The target is SaoT, a thioredoxin-like (seleno)protein from Mobilibacterium timonense, or possibly one domain of it. The site spans a strand bearing Ser62, Glu63, Val64 and Val65, the loop after it, a helix carrying Glu75, His79 and Glu82, and nearby Tyr49. It mixes acidic side chains with hydrophobic patches.

Target sequence: MKHPSIEFITACACCVTYAEMVKEMAGDFPEVETRVYVAGEDMDYIPKYGAVTESTMIINESEVVKEFSKSGIREAFRHAIETA

The binder is an antibody Fv that meets this site through its heavy chain.

Starting design: VH: EVQLVESGGGLVRPGRSLRLSCTVSGFSLRFVGMSWVRQAPGKGLEWISFIATKSNGGTKEYAASVKGRFTISRDDSKNIAYLQMNSLKTEDTAVYYCTRTRQLLSGLIRTYLMDVWGQGTTVTVSS VL: DIQMTQSPSSLSASVGDRVTITCRTSQDISKYLAWYQQKPGKAPKLLIFDASTLHTGVPSRFSGSGSGTVFTLTISSLQPEDFAAYYCQQYNSFPWTFGQGTRLEIK

The predicted pose of the binder on its target:
Amino acid sequence: MKHPSIEFITACACCVTYAEMVKEMAGDFPEVETRVYVAGEDMDYIPKYGAVTESTMIINESEVVKEFSKSGIREAFRHAIETA
Amino acid sequence: EVQLVESGGGLVRPGRSLRLSCTVSGFSLRFVGMSWVRQAPGKGLEWISFIATKSNGGTKEYAASVKGRFTISRDDSKNIAYLQMNSLKTEDTAVYYCTRTRQLLSGLIRTYLMDVWGQGTTVTVSS
Amino acid sequence: DIQMTQSPSSLSASVGDRVTITCRTSQDISKYLAWYQQKPGKAPKLLIFDASTLHTGVPSRFSGSGSGTVFTLTISSLQPEDFAAYYCQQYNSFPWTFGQGTRLEIK
């Protein structure tokens, strides 16, 4: 059985708010393994996903999201659970 | 429960237009691609169109048999995908399925899988 | 366009038989091949993707193999519910294409 996951790669200062929303949302979805990266500082995502040029959310190591809102992030957590 | 429901099929004369809708429930459309696949009576499956997510560029692809006549689109806020079919021909007669098309990261090349299908809507084009 | 040719086009078999269906492609498609099952009057159902990966919920009697230009779907012990049409489909390049189908009938 796979655990659902959300990874958020923050590529610009404008997306720090969304990274914080992901961290907060993780509390509402404890079954989802959640990690936030800062591009240029935290390079652990590069072997898996390559370099990024814009902030990127990755659902279950597969689906990619590049548009963010609070409701959209909540939907992504639900999608992670559905498609794990 | 994940579900796709096609609607908008019917009987039309050649040269006319129809718009098919694919309404999804149990998941958010914005995270996945969508395809249309058709099956003429007694025949096999024919892929006809794909639309990517906005995050993957919103790109649209078509089979040669429909390119220039059919347009795929999506409205993620309504959880509906569409197929606009113009200049219909008798050979377009088929059951039309919409199908959830997930783009999975698999190293350098993304895997595409049509993992959930609707039950289809019938389009009959005859004079 | 990548042409997909299935063999046989139809076959009859008995419950318990081992059945193999072959899909040949006109170009190398690496592993980017799926198999679908379609029962009469129903939508297709994904069985296998990436040539050999079983989709969730598919019985283990189904298996897939191959890469490049030759692929096989095997049912190790045919069950009554396996009577259906089977299609291969490539997603290596657009336009995506299906094989012509294989009808599996009970003897």
């Amino acid at each position: 059985m796979k655990h659902p996951s959300i990874e958020f790669i923050t590529a610009c200062a404008c997306c720090v708010t969304y990274a914080e929303m992901v961290k907060e949302m993780a509390g509402d979805f404890p079954e989802v393994e959640t990690r936030v990266y800062v591009a240029g500082e935290d390079m652990d995502y590069i072997p898996k996903y390559g370099a990024v040029t814009e902030s990127t959310m990755i659902i279950n190591e597969s689906e990619v999201v590049k548009e963010f809102s609070k409701s959209g992030i909540r939907e992504a957590f639900r999608h992670a659970i559905e498609t794990a | 429960e994940v579900q796709l429901v096609e609607s908008g099929g019917g009987l039309v004369r050649p040269g006319r237009s129809l718009r098919l809708s694919c309404t999804v429930s149990g998941f958010s459309l914005r995270f996945v691609g969508m395809s249309w696949v058709r099956q003429a009576p007694g025949k096999g499956l024919e892929w006809i169109s794909f639309i990517a997510t906005k995050s993957n560029g919103g790109t649209k692809e078509y089979a040669a048999s429909v390119k220039g006549r059919f347009t795929i689109s999506r409205d993620d806020s309504k959880n509906i995908a569409y197929l606009q079919m113009n200049s219909l021909k008798t050979e377009d007669t088929a059951v039309y399925y919409c199908t959830r098309t997930r783009q999975l990261l698999s190293g350098l090349i993304r895997t595409y899988l049509m993992d959930v299908w609707g039950q289809g809507t019938t389009v009959t084009v005859s004079s | 366009d990548i042409q997909m040719t299935q063999s046989p086009s139809s076959l009859s078999a008995s419950v318990g038989d081992r059945v193999t269906i072959t899909c040949r492609t006109s170009q190398d498609i690496s592993k980017y091949l799926a198999w679908y099952q379609q029962k009469p009057g129903k939508a297709p159902k994904l069985l296998i993707f990436d040539a050999s990966t079983l989709h969730t919920g598919v019985p283990s009697r189904f298996s897939g193999s191959g890469s490049g230009t030759v692929f096989t779907l095997t049912i190790s012990s045919l069950q009554p519910e396996d009577f259906a049409a089977y299609y291969c489909q490539q997603y290596n390049s657009f336009p995506w294409t299906f094989g012509q189908g294989t009808r599996l009938e009970i003897k």

All structures and outcomes here are model predictions, not experimental results. Numbering runs sequentially along each chain, and antibody residues are marked by chain. Each candidate is built on, and compared with, the parent, the best design so far.

## Candidate 1: heavy 28 and 100

Heavy serine 28 goes to histidine and heavy arginine 100 to asparagine. The serine hydrogen-bonds to target Glu75, and the arginine forms a salt bridge with target Glu82.

By the model's reckoning, this is a far weaker binder than the parent. No reliable pose emerges, perhaps because both polar links to the helix are disturbed.

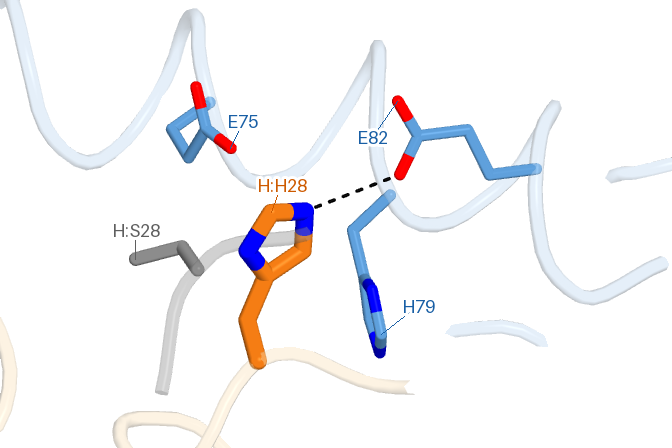
Heavy serine 28 to histidine near target Glu75, His79 and Glu82, with the old side chain gray, the new one orange and the target blue. Dashes in these pictures mark polar contacts in a single prediction; the text goes by what most predictions agree on, which may be fewer bonds.

## Candidate 2: heavy 26 and 102

Heavy glycine 26, which grazes target Glu82, becomes aspartate. Heavy arginine 102, which pairs with target Glu63 and rests on Thr83, becomes serine.

This variant may well bind much less tightly, the prediction suggests. Its placement is uncertain, but adding an acid and removing a base probably suits this acidic surface poorly.

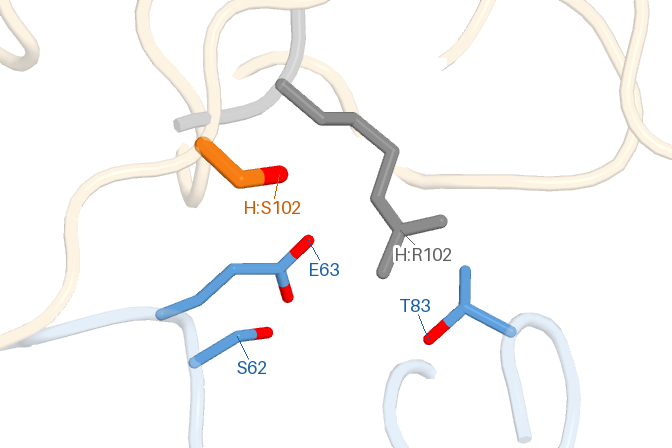
Heavy arginine 102 to serine, with target Ser62, Glu63 and Thr83.

## Candidate 3: heavy 30 and 104

The mutations are heavy arginine 30 to serine and heavy leucine 104 to isoleucine. The arginine hydrogen-bonds to the backbone of target Glu67, and the leucine lies against target Ser62.

The model says the pair weakens the interface, and it offers no dependable pose. Serine may lack the reach, or isoleucine's branching may fit badly.

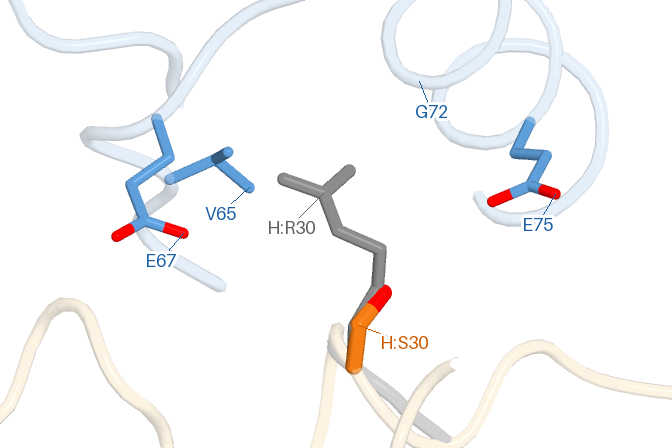
Heavy arginine 30 to serine, overlaid on the parent's pose, with target Val65, Glu67 and Glu75.

## Candidate 4: heavy 28 and 31

Heavy serine 28, the partner of target Glu75, becomes glutamate. Heavy phenylalanine 31, nestled among target Ile59, Val65, Glu75, Ala76 and His79, becomes tryptophan.

The model reckons this a much weaker binder and cannot place it confidently. Glutamate could repel target Glu75, while tryptophan may overfill the space between strand and helix.

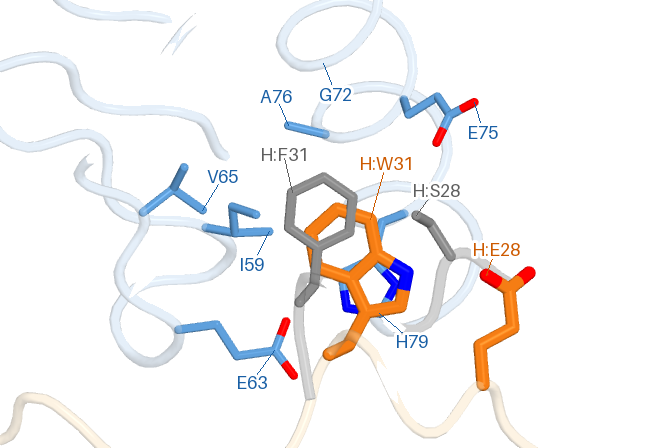
Heavy phenylalanine 31 to tryptophan and serine 28 to glutamate, with target Ile59, Val65, Glu75 and His79.

## Candidate 5: heavy 102 and 107

Heavy arginine 102, salt-bridged to target Glu63, changes to glutamine. Heavy glycine 107, which has no steady contact, changes to arginine.

Taken whole, the variant is predicted to bind far less tightly, with no settled pose. Net charge is unchanged, so the location of the charge may matter, or the loop may need glycine's flexibility.

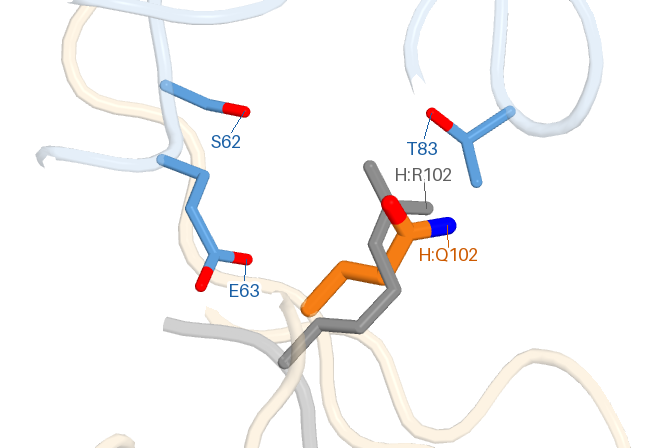
Heavy arginine 102 to glutamine, with target Ser62, Glu63 and Thr83.

## Candidate 6: heavy 102 and 105

Heavy arginine 102 goes to asparagine and heavy leucine 105 to tyrosine. The arginine pairs with target Glu63, and the leucine touches target Tyr49, Glu61 and Ser62.

The model says the interface weakens sharply. With no trustworthy pose, and the arginine gone too, this reveals little about a ring at heavy 105.

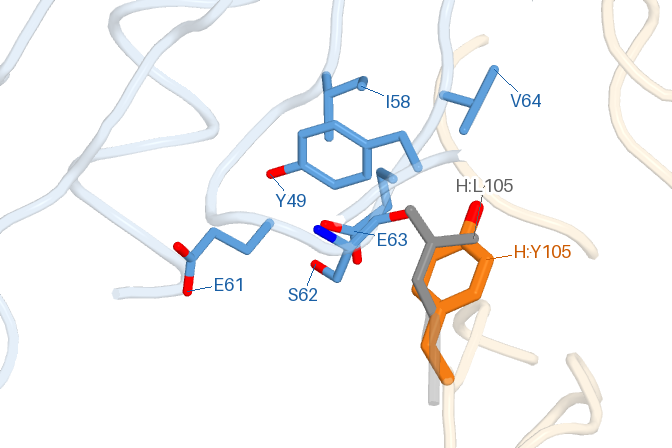
Heavy leucine 105 to tyrosine, overlaid on the parent's pose, with target Tyr49, Ile58, Glu61 and Ser62.

## Candidate 7: heavy 55 and 100

Heavy serine 55 becomes asparagine, and heavy arginine 100 becomes glutamine. The serine sits against target Val65 and Lys66, hydrogen-bonding to the latter's backbone, while the arginine pairs with target Glu82.

By the model's estimate, binding is far weaker and the pose unresolved. Asparagine may be too large so near the backbone, and neutral glutamine cannot form a salt bridge.

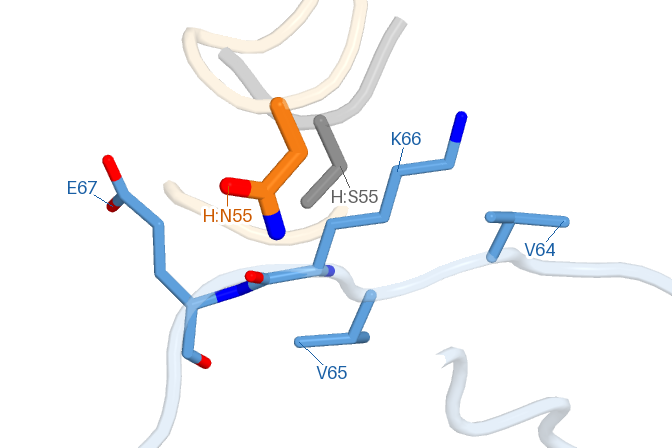
Heavy serine 55 to asparagine, overlaid on the parent's pose, with target Val65 and Lys66.

## Candidate 8: heavy 30 and 55

Here heavy arginine 30 changes to lysine and heavy serine 55 to glutamate. The old residues hydrogen-bond to the target backbone at Glu67 and Lys66, respectively.

This variant may well bind less tightly, according to a prediction that leaves its pose in doubt. Lysine keeps the charge but not arginine's hydrogen-bonding geometry, and glutamate brings bulk and an acid near target Glu67.

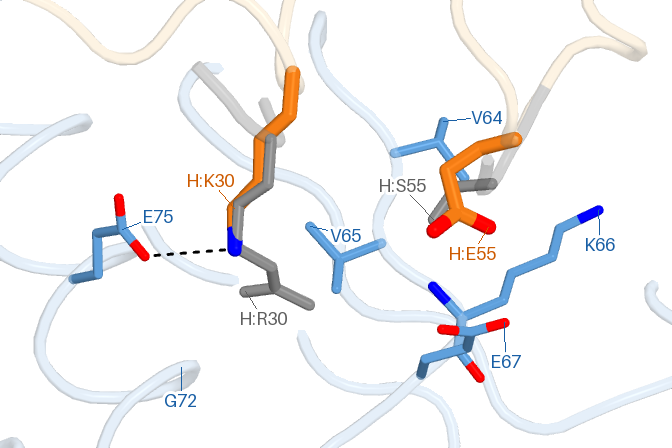
Heavy serine 55 to glutamate and arginine 30 to lysine, with target Lys66, Glu67 and Glu75.

## Candidate 9: heavy 56 and 110

Heavy asparagine 56, which just brushes target Val64, goes to glutamate. Heavy arginine 110, with no lasting target contact, goes to leucine.

The model says these mutations greatly weaken the interface, and no convincing pose appears. The old contacts do not explain this, though both changes make the antibody more negative.

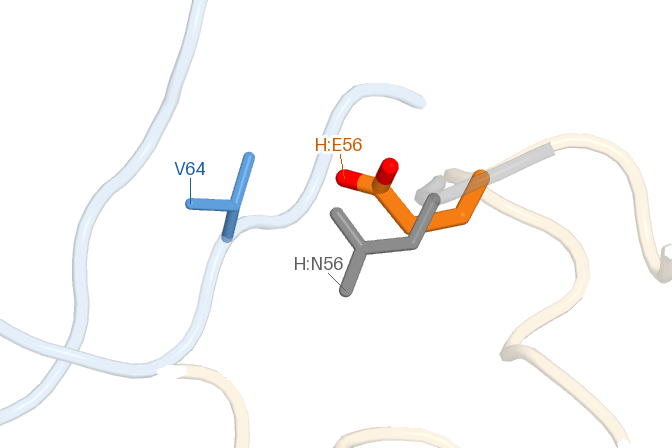
Heavy asparagine 56 to glutamate, with target Val64.

## Candidate 10: heavy 55 and 102

The mutations are heavy serine 55 to isoleucine and heavy arginine 102 to glutamine. The serine bonds to the backbone of target Lys66, and the arginine to the side chain of target Glu63.

The model rates this a far weaker binder and finds no firm placement. Isoleucine has no hydroxyl and glutamine no charge, so both anchors probably suffer.

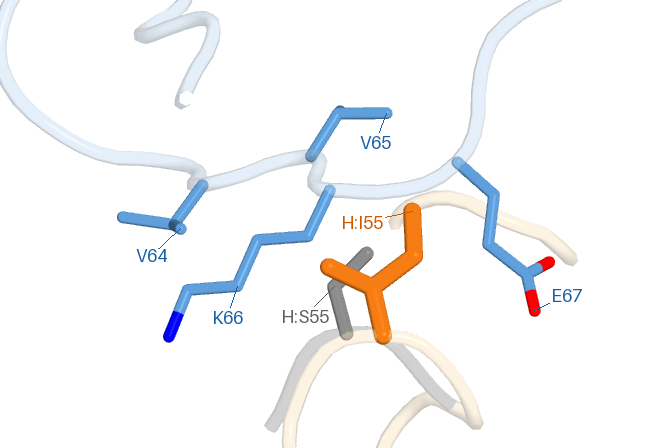
Heavy serine 55 to isoleucine, overlaid on the parent's pose, with target Val65 and Lys66.

## Candidate 11: heavy 28 and 102

Heavy serine 28 becomes threonine, and heavy arginine 102 again becomes glutamine. The old residues engage target Glu75 and Glu63, respectively.

The pair is expected to bind much less tightly, and its pose is unreliable. Threonine keeps a hydroxyl, so suspicion falls on the missing arginine, although the extra methyl could also interfere.

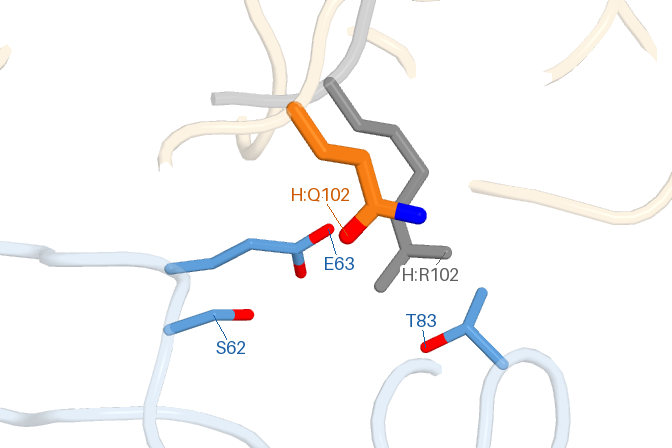
Heavy arginine 102 to glutamine, with target Ser62, Glu63 and Thr83.

## Candidate 12: heavy 30 and 31

Heavy arginine 30 and heavy phenylalanine 31 both change to asparagine. The first reaches the backbone of target Glu67, and the second fills the patch around target Ile59, Val65 and Ala76.

The model says the interface is much weaker, with no clear pose. A small amide likely replaces neither a long cation nor a hydrophobic ring.

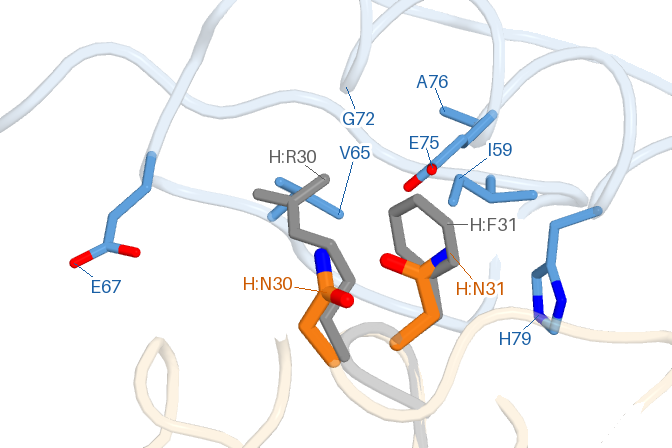
Heavy phenylalanine 31 and arginine 30 to asparagine, overlaid on the parent's pose, with target Ile59, Val65, Glu67 and Ala76.

## Candidate 13: heavy 58 and 105

Heavy glycine 58, which makes no steady contact, goes to glutamate. Heavy leucine 105, against target Tyr49, Glu61 and Ser62, goes to phenylalanine.

By the model's reckoning, this is a far stronger binder, and it becomes the parent with both mutations. Heavy Phe105 keeps target Tyr49 and Ser62 and trades Glu61 for Ile58 and Val64. Heavy Glu58 stays clear of the target, and heavy Ser28 loses its hydrogen bond to target Glu75. Better hydrophobic packing is the likely gain, though neither mutation is tested alone.

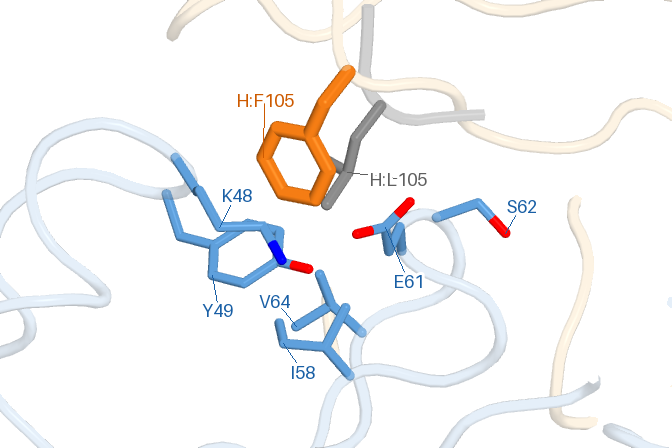
Heavy leucine 105 to phenylalanine, with target Tyr49, Ile58, Ser62 and Val64.

## Candidate 14: heavy 29 and 108

Heavy leucine 29 becomes phenylalanine, and heavy leucine 108 becomes glycine. The first has no steady target contact, while the second leans on target Tyr49 in the new parent.

This variant may well bind far less tightly, the model suggests. Neither new residue holds a contact. Heavy Lys54 stops packing against target Glu67, and heavy Gln103 loses its bond to the backbone of target Ser62. Heavy Ser28 and Arg30 gain contacts with target Glu75, and heavy Phe31 with Glu63, but these do not compensate. Glycine probably uncovers target Tyr49 and loosens the loop.

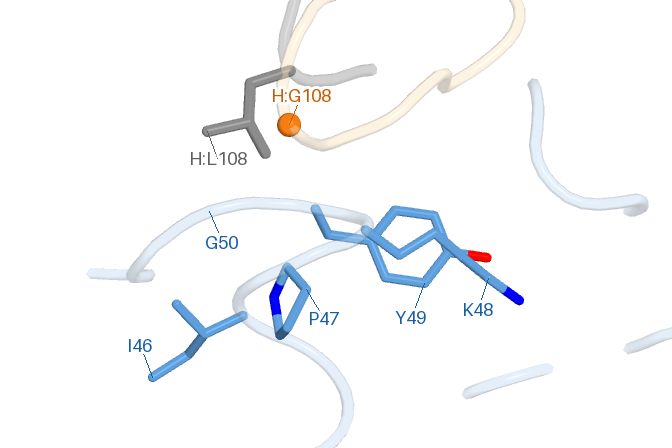
Heavy leucine 108 to glycine, with target Ile46 through Gly50, including Tyr49.

## Candidate 15: heavy 32 and 55

Heavy valine 32, lightly touching target Glu63 and His79, changes to lysine. Heavy serine 55, bonded to the backbone of target Lys66, changes to tryptophan.

The model says this badly weakens the interface and yields no credible pose. Both replacements are larger, so crowding is a plausible cause.

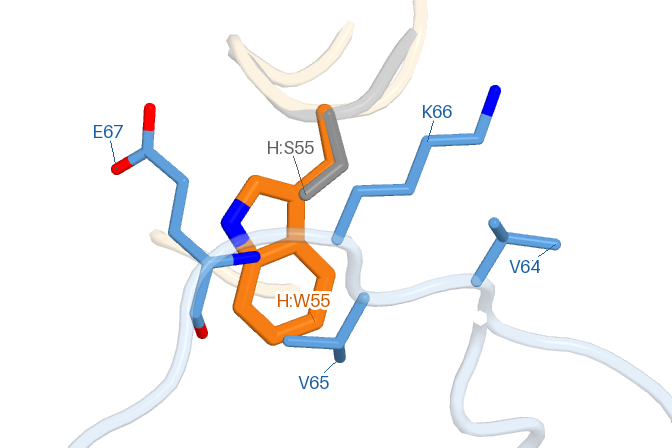
Heavy serine 55 to tryptophan, overlaid on the parent's pose, with target Val65 and Lys66.

## Candidate 16: heavy 27 and 102

Heavy phenylalanine 27, which skims target His79 and Glu82, goes to leucine. Heavy arginine 102, now hydrogen-bonded to target Ser62 as well as salt-bridged to Glu63, goes to histidine.

The model reckons this a weaker binder than the parent. Heavy Leu27 skims the same residues. Heavy His102 touches and hydrogen-bonds to target Glu63 but misses Ser62, so a shorter, mostly neutral side chain seems only a partial substitute.

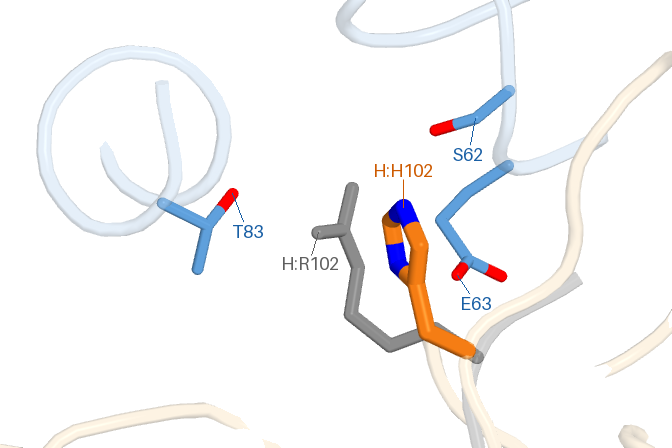
Heavy arginine 102 to histidine, with target Ser62, Glu63 and Thr83.

## Candidate 17: heavy 27 and 29

The mutations are heavy phenylalanine 27 to tyrosine and heavy leucine 29 to phenylalanine. The first only grazes target His79 and Glu82, and the second has no steady contact.

Taken whole, this variant is predicted to bind more tightly, and both mutations carry forward into the new parent. Heavy Tyr27 settles against target His79, while heavy Phe29 stays off the target. Heavy Ser28 now packs against and hydrogen-bonds to target Glu75, and its backbone bonds to His79. Heavy Arg102 loses its salt bridge to target Glu63.

The loop seems better seated on the helix. Heavy Ser28 also regains its bond in candidate 14, which shares Phe29, so that residue may shape the loop, but neither mutation can claim the gain alone.

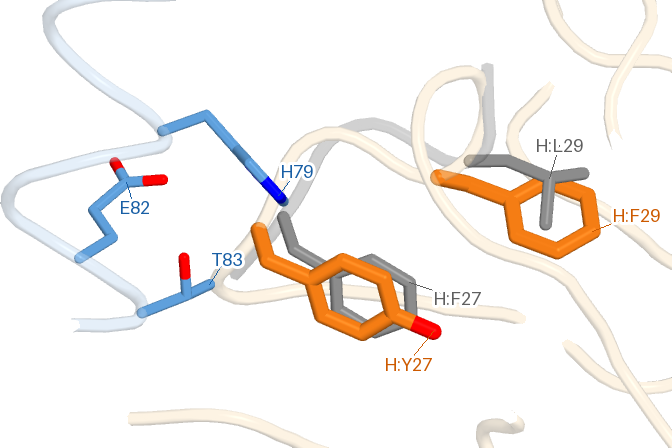
Heavy phenylalanine 27 to tyrosine and leucine 29 to phenylalanine, with target His79, Glu82 and Thr83.

## Candidate 18: heavy 31 and 55

Heavy phenylalanine 31 and heavy serine 55 both become tyrosine. The phenylalanine sits among target Ile59, Val65, Glu75, Ala76 and His79, and the serine bonds to the backbone of target Lys66.

The model says the interface weakens greatly, leaving the pose undetermined. A hydroxyl may be unwelcome in the hydrophobic patch, and a ring is probably too big at heavy 55.

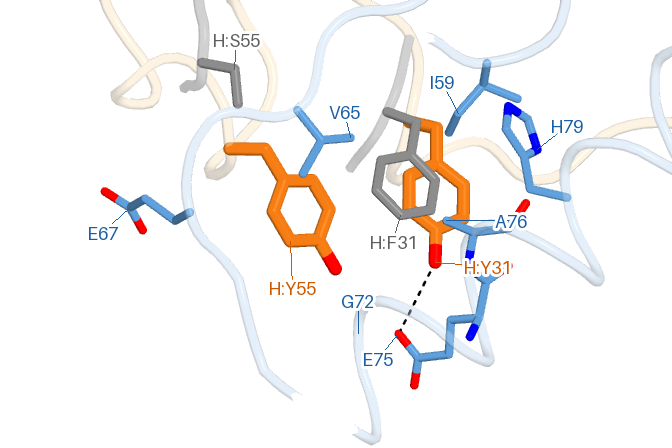
Heavy phenylalanine 31 and serine 55 to tyrosine, with target Ile59, Val65, Glu67 and Ala76.

## What the target wants

The best design is candidate 17, which carries heavy Tyr27, Phe29, Glu58 and Phe105. It is predicted to bind far better than the start, with a confidently modelled interface.

Final design: VH: EVQLVESGGGLVRPGRSLRLSCTVSGYSFRFVGMSWVRQAPGKGLEWISFIATKSNGETKEYAASVKGRFTISRDDSKNIAYLQMNSLKTEDTAVYYCTRTRQLFSGLIRTYLMDVWGQGTTVTVSS VL: DIQMTQSPSSLSASVGDRVTITCRTSQDISKYLAWYQQKPGKAPKLLIFDASTLHTGVPSRFSGSGSGTVFTLTISSLQPEDFAAYYCQQYNSFPWTFGQGTRLEIK

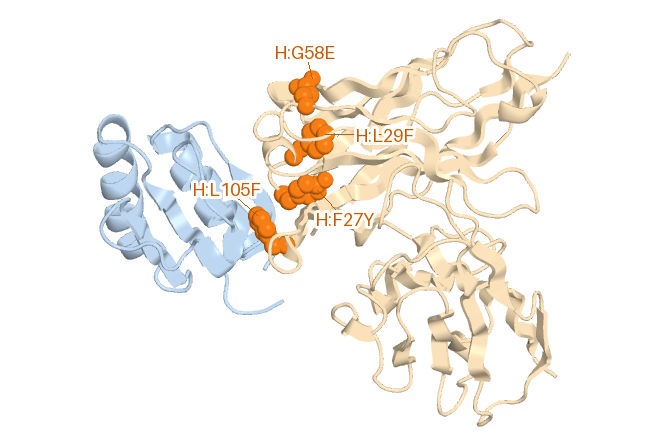
The final complex, with the target pale blue, the antibody pale orange and the side chains that differ from the start as orange spheres.

The predictions favor two hydrophobic anchors. Heavy Phe31 lies between the target's strand and helix, on Ile59, Val65 and Ala76. Heavy Phe105 covers target Tyr49 and Val64, with heavy Leu108 also on Tyr49. Heavy Tyr27 adds a ring against target His79.

Around these, the model prefers small hydroxyls and long cations. Heavy Ser28 bonds to target Glu75, and heavy Ser55 to the backbone of target Lys66. Heavy Arg30 ends up salt-bridged to target Glu75, while heavy Arg102 and Gln103 hydrogen-bond along target Ser62 and Glu63. Every candidate replacing heavy Arg102 falls behind, although its salt bridge itself appears dispensable.

Since the mutations all come in pairs, these preferences are inferences. They argue against enlarging heavy Ser28 or Ser55, replacing Phe31, stripping the side chain from Leu108, removing the heavy-chain arginines, or placing acids beside the target's glutamates.